The target was a flavin reductase from Hyphomicrobiales.

Target sequence: MHNGAQQAGEKRGVAVVSNLESRDYRDAMSHVAGAVHVVATSDATVRSGFTATAVASVSDRPPTLVVCANADSATTRAILETGIFSVNALAFDDAMLAEIFAGRTELSGDDRFAEGRWDTLETGAPVLSDALVAFDCRLQQSPLVATHHLLVGEVRAVRYGLRRRALVYRERAFMGL

Starting binder sequence: SDDADSQLFIPEDFDPNDDDNTRPAKSLLRLYLNEGTPYAEIERTARRFLRESKHPIVKAVYRRVLEALKEEMAK

Predicted starting complex, target first:
Amino acid sequence: MHNGAQQAGEKRGVAVVSNLESRDYRDAMSHVAGAVHVVATSDATVRSGFTATAVASVSDRPPTLVVCANADSATTRAILETGIFSVNALAFDDAMLAEIFAGRTELSGDDRFAEGRWDTLETGAPVLSDALVAFDCRLQQSPLVATHHLLVGEVRAVRYGLRRRALVYRERAFMGL
Amino acid sequence: SDDADSQLFIPEDFDPNDDDNTRPAKSLLRLYLNEGTPYAEIERTARRFLRESKHPIVKAVYRRVLEALKEEMAK
């Protein structure tokens, strides 16, 4: 016996938003918890990077991930030119680094790398030494979708750090998990 | 700012009158308080950054954390 009692419960505790403006979309996405990362690249002279939550695994054959990156970002343009980038999952203790790379301080460009310890693995992209886990990537594809490039990267090397609580962003605030 | 996720990183407690050091300090203090970090541990952490960080901007942020913590403790 299947229950057929479906209520039109559009009142109290259920809200539907149509004709979305950007603010409506950002508010909706703020309910989705996202692991916080720093995405970084370097050319021969200058490092660049940003804080991101829009990171996902694509495949393990071959190891492939995607970062959704604002097309107007200087770091996005740098990645498109260099063809390399790192993805550095942040720990709870890295919240200051997350603020710096989110543009919440006066630090910009290469100066952002004054905080944290950075080295390289295979590609030459700057890799955070103490990340929970870091992925060193070569750019494979970068289609433009709306305002963002989907930066598809083949993972060339991985480095594990110590197990610590992850830094997460939800409801417009950082938290530990 | 010049970041891929910047339009999605509007802090819950954003105040357009806050300066650049206050914004990250509020974010850090909120993180610590929400996680139940004891006030004494928050203070030790901030003072460690003041001693150990070489960058003036990072030091300025953690000075603001200490100021905000004192305000919180006075409640």

All structures and binding effects here are model predictions, and experiments might show something different.

## Trial 1: Pro24 to Gln

Pro24, in the binder's first helix, rested against the target's Glu99 and was replaced with Gln. The variant was predicted to bind far more weakly than the starting design, which remained the parent sequence. No reliable bound structure emerged, so the cause is uncertain, but a longer, polar side chain may have fitted poorly here.

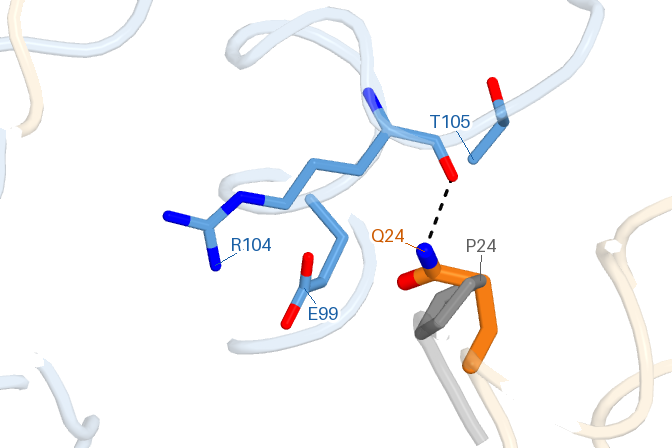
Pro24 to Gln, with the old side chain in gray, the new one in orange, and target residues Glu99, Arg104 and Thr105 in blue. Each close-up shows one of several predicted models, with close polar atoms joined by dashes; the description keeps to bonds found in a majority of the models.

## Trial 2: Glu35 to Asp

Further along that helix, Glu35 was shortened to Asp. It had touched the target's Phe92, formed a salt bridge with Arg165 and hydrogen-bonded to the backbone of Gly176. Predicted binding became tighter, and Asp35 entered the parent sequence. Asp gave up the hydrogen bond but kept the other contacts, perhaps holding the same charge pair with less flexibility to lose on binding.

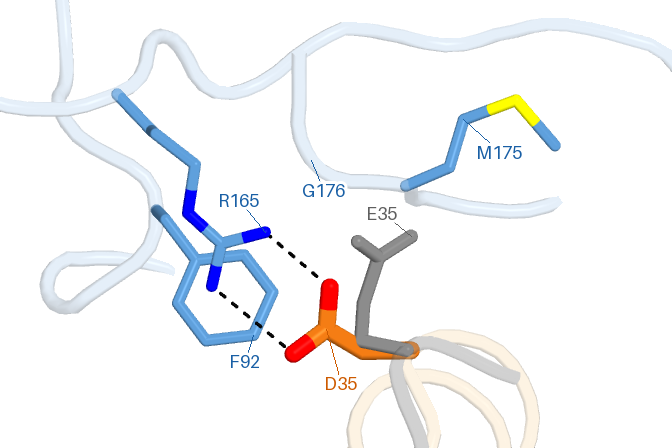
Glu35 to Asp, with target residues Phe92, Arg165, Met175 and Gly176.

## Trial 3: Asp3 to Ser

Ser replaced Asp3, which lay in the binder's N-terminal loop against the target's Ala102. Predicted binding was about the same, and the parent sequence was kept. Ser only grazed the target's Ser73, and binder Phe9 lost contact with target Arg172, suggesting that neither original contact contributed much.

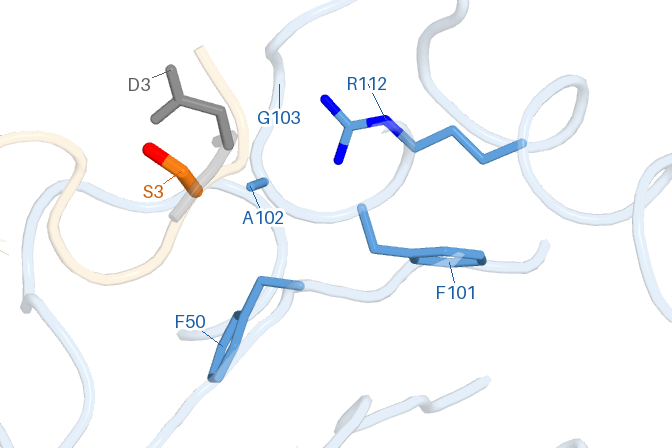
Asp3 to Ser, with the target's Phe50, Ala102, Gly103 and Arg112.

## Trial 4: Asp35 to Leu

The binder's Asp35, which touched the target's Phe92 and paired with Arg165, was changed to Leu. This variant was predicted to bind more weakly and was set aside. Leu contacted the target's Phe92, Arg165 and Gly176 but could form no salt bridge, while binder Leu31 and Tyr32 lost their contacts with Phe92. Nonpolar packing apparently could not make up for these losses.

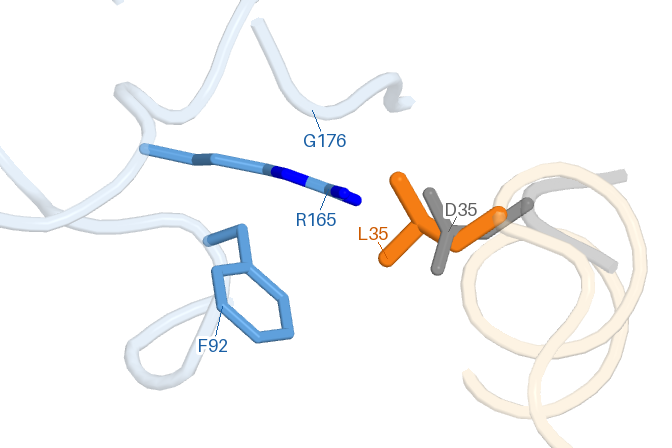
Asp35 to Leu, beside target residues Phe92, Arg165 and Gly176.

## Trial 5: Leu28 to Arg

Leu28, in the binder's first helix, covered the target's Ala95 and Met96. With Arg in its place, the design was predicted to bind far more weakly, so Leu stayed. The complex could not be modelled with confidence. A likely explanation is the cost of stripping water from a charged group to set it against a nonpolar patch.

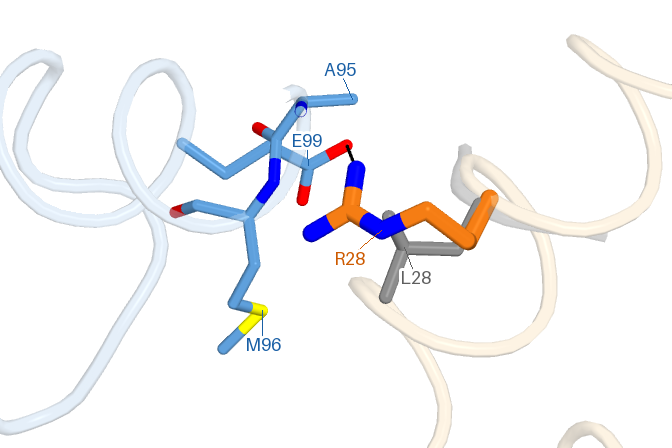
Leu28 to Arg, with the target's Ala95, Met96 and Glu99.

## Trial 6: Val58 to Glu

In the binder's third helix, Val58 sat against the target's Met96 and Glu115 and was replaced with Glu. Modelled binding weakened, and the replacement was dropped. Glu58 lost the Met96 contact and brought a negative charge close to Glu115. Although binder Asp20 gained a contact with target Thr105, binder Ser53 and His55 lost theirs with target Glu115 and Leu107, respectively. Repulsion and poorer packing probably both contributed.

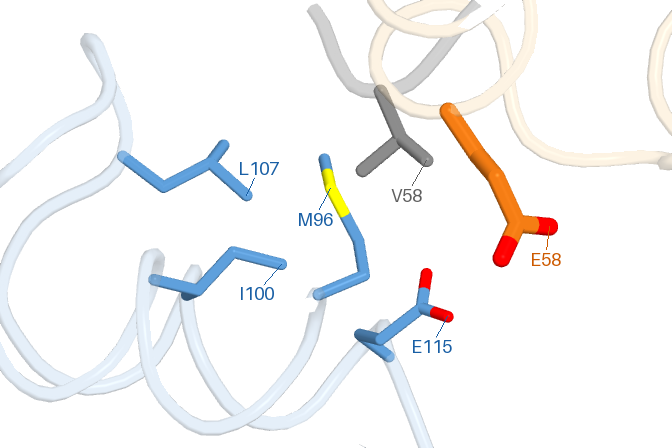
Val58 to Glu, among target residues Met96, Ile100, Leu107 and Glu115.

## Trial 7: Ser27 to Lys

Lys replaced Ser27, a residue of the binder's first helix that hydrogen-bonded to the target's Glu99. The result was predicted to bind more weakly, leaving the parent sequence unchanged. Lys packed against Glu99 and formed a salt bridge with it, but also approached the target's positively charged Arg104. That repulsion may have outweighed the new attraction, since a charge responds to all of its neighbors.

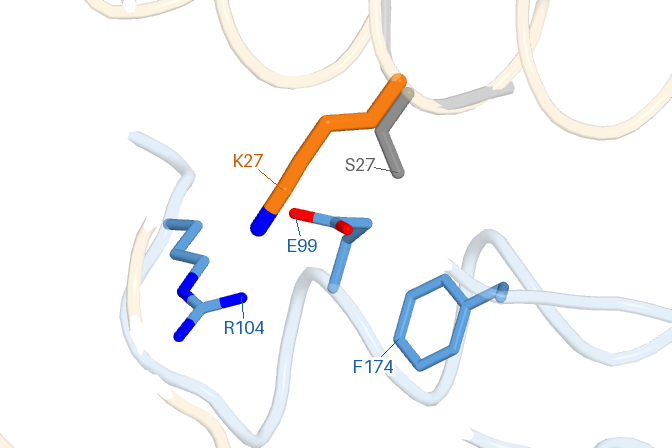
Ser27 to Lys, with the target's Glu99, Arg104 and Phe174.

## Trial 8: Pro24 to Tyr

The binder's Pro24, now touching the target's Glu99 and Thr105, was exchanged for Tyr. Predicted binding fell sharply, and Pro was retained. There was no dependable model of the complex to inspect. Taken with the Gln result, the loss suggested that this site had little room for a long or bulky side chain.

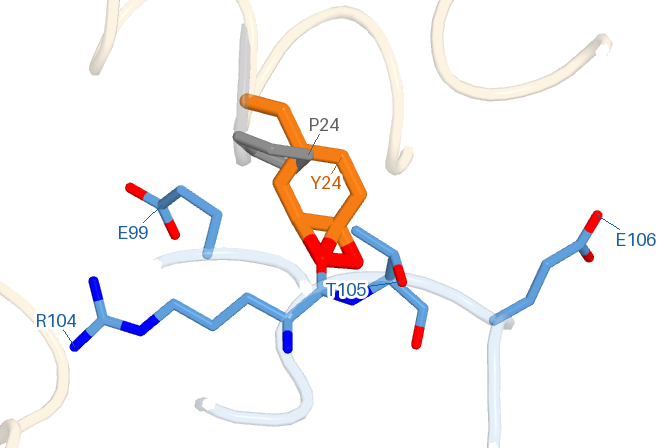
Pro24 to Tyr, with target residues Glu99, Arg104, Thr105 and Glu106.

## Trial 9: Pro24 to Val

The same Pro24, lying against the target's Glu99 and Thr105, was changed to Val. This design was predicted to bind more tightly and became the parent sequence. Val packed against the target's Met96, Glu99 and Arg104, consistent with a site suited to a compact, nonpolar group.

Changes elsewhere may also have helped. Binder Asp20 no longer sat against the like-charged target Glu106, binder Ala4 reached target Asp72, and binder Asp5 hydrogen-bonded to the target's Ser73 and Ala74 backbone.

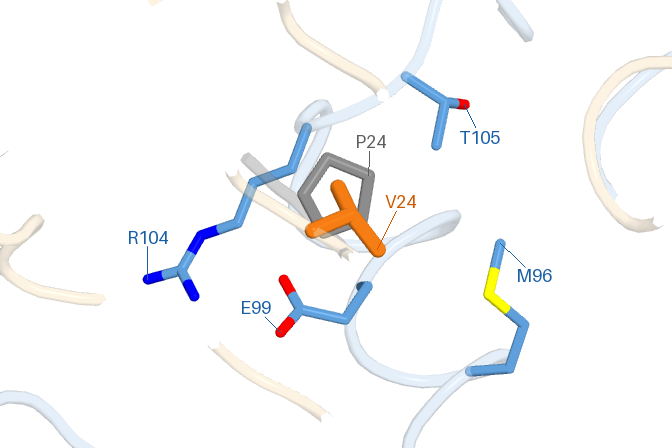
Pro24 to Val, with target residues Met96, Glu99, Arg104 and Thr105.

## Trial 10: His55 to Arg

His55, in the loop before the binder's third helix, contacted the target's Leu107 and Ala114. Replacing it with Arg weakened predicted binding, so His stayed. Arg kept only the Ala114 contact, and binder residues 7 to 9 lost contacts with the target's Asn70, Ala52 and Met29. The compact ring may have fitted against Leu107 better than a long, flexible chain.

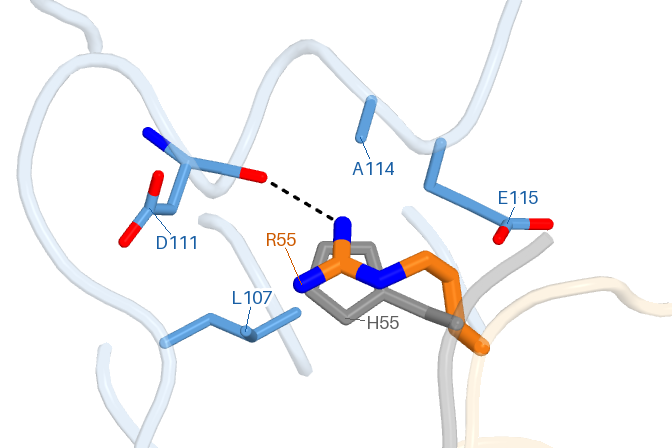
His55 to Arg, near the target's Leu107, Asp111, Ala114 and Glu115.

## Trial 11: Phe9 to Trp

Phe9, in the binder's N-terminal loop, was enlarged to Trp. It had touched the target's Arg26 and Met29, with its backbone hydrogen-bonded to Tyr169. Predicted binding hardly moved, and Phe was kept. Trp made the same contacts, suggesting that either ring could serve. The contacts that binder Ala4 and Asp5 had gained in trial 9 disappeared at no evident cost.

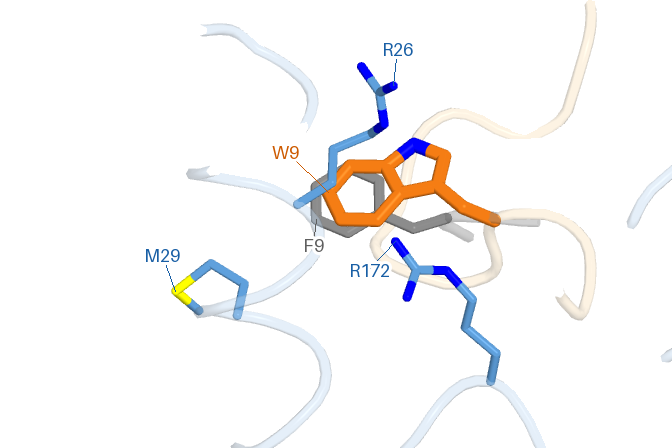
Phe9 to Trp, with target residues Arg26, Met29 and Arg172.

## Trial 12: Leu28 to Trp

Trp replaced the binder's Leu28, which lay over the target's Ala95 and Met96. The variant was predicted to bind more tightly, and Trp28 joined Val24 and Asp35 in the parent sequence. Trp contacted Met96 alone, and the binder shifted on the target. Binder Tyr32 gained a hydrogen bond to target Asp93, the backbone of binder Leu8 gained one to target Arg104, and binder Phe9 regained target Arg172. The trial 9 contacts of Ala4 and Asp5 were lost. The benefit may have come from the broad ring on methionine, the shifted position, or both.

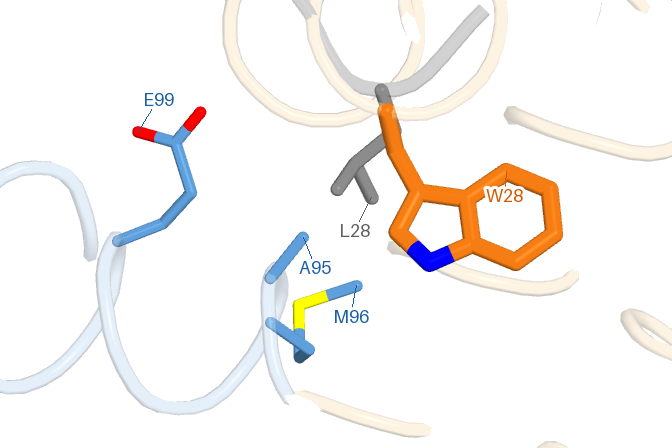
Leu28 to Trp, beside the target's Ala95, Met96 and Glu99.

## Trial 13: Asp3 to Gln

The binder's Asp3, which at this point formed a salt bridge with the target's Arg112, was replaced with Gln. The variant was predicted to bind about as tightly as the parent sequence and was not adopted. Gln merely brushed the target's Ala102 and Gly103, and binder Leu8 lost its backbone hydrogen bond to target Arg104. As with Ser, removing this charge seemed to matter little.

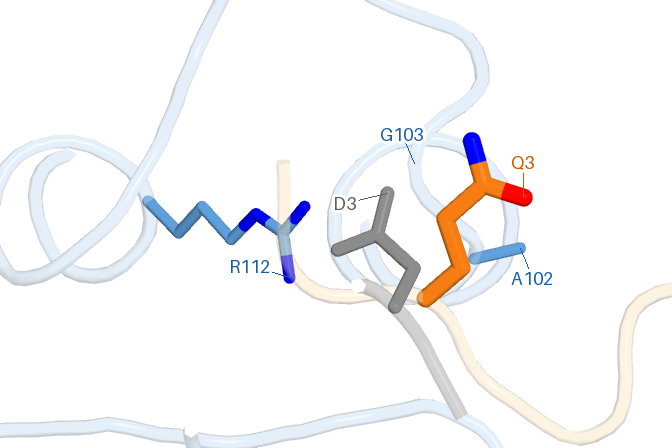
Asp3 to Gln, with target residues Ala102, Gly103 and Arg112.

## Trial 14: Ile57 to Thr

Ile57, in the binder's third helix, leaned on the target's Glu106 and Leu107. Changing it to Thr left predicted binding essentially level, and Ile remained. Thr lost Leu107 but still touched Glu106 and added a hydrogen bond to it, plausibly an even trade.

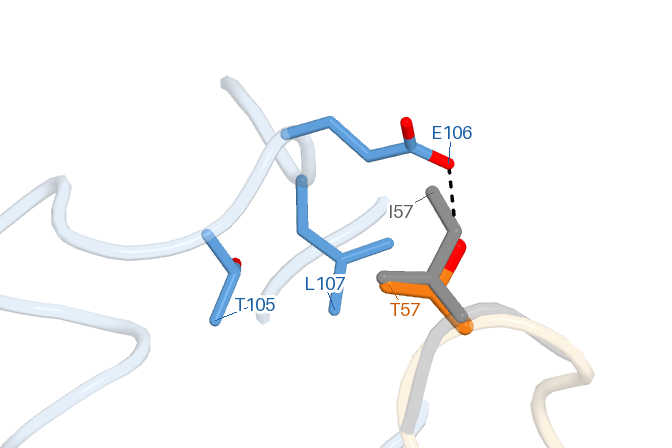
Ile57 to Thr, with the target's Thr105, Glu106 and Leu107.

## Trial 15: Asp2 to Ser

Ser replaced Asp2 in the binder's N-terminal loop. Asp had touched the target's Ser73, shared a backbone hydrogen bond with Ala74 and formed a salt bridge with Arg77. No appreciable change in binding was predicted, so the parent sequence stood. Ser kept only a faint contact with Ser73. The contacts alone did not explain this tolerance, though a mobile chain end may contribute little.

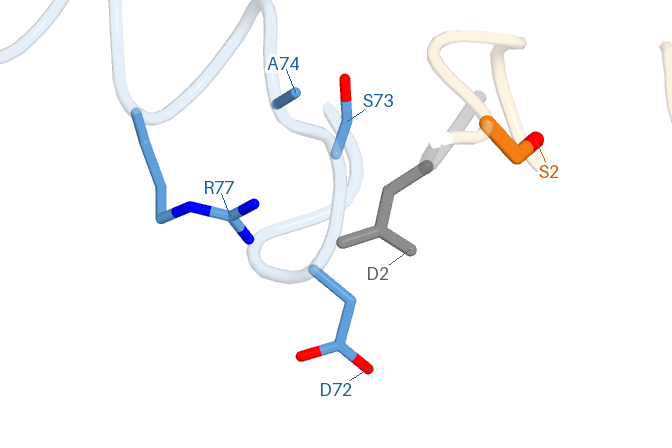
Asp2 to Ser, near target residues Asp72, Ser73, Ala74 and Arg77.

## The final design and what the target favors

The best design came from trial 12 and combined Pro24 to Val, Leu28 to Trp and Glu35 to Asp. It was predicted to bind far more tightly than the starting design, with a confidently modelled interface.

Final binder sequence: SDDADSQLFIPEDFDPNDDDNTRVAKSWLRLYLNDGTPYAEIERTARRFLRESKHPIVKAVYRRVLEALKEEMAK

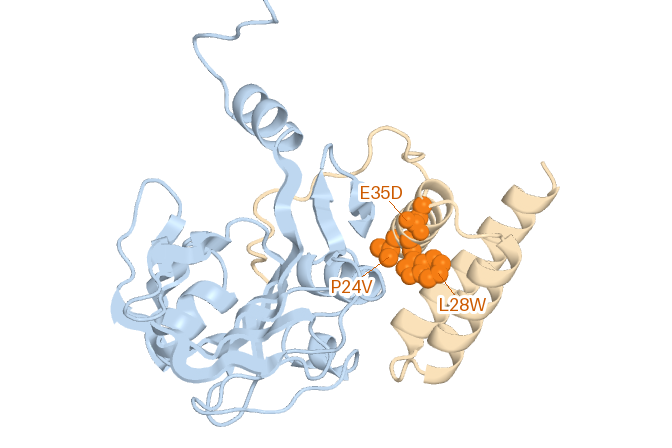
The final complex, with the target in pale blue, the binder in pale orange, and the side chains of Val24, Trp28 and Asp35 as orange spheres.

The predictions favored nonpolar cover for the target's Met96 from the binder's first and third helices: compact Val at 24, large aromatic Trp at 28 and Val at 58. Around this patch they favored small, neutral Ser27 facing target Glu99, short, acidic Asp35 facing target Arg165, and the His55 ring against target Leu107. Binder Leu31 and Tyr32 on target Phe92, and binder Val61 and Tyr62 on Met96, added packing but were never varied. Binder positions 2, 3, 9 and 57 tolerated the replacements tried.

The predictions argued against long or bulky side chains at 24, charges facing Met96 at 28 or 58, Arg at 55, and loss of the acid at 35. They also disfavored placing a like charge beside the target's Glu115 or Arg104, even when, as with Lys27, it brought a new salt bridge.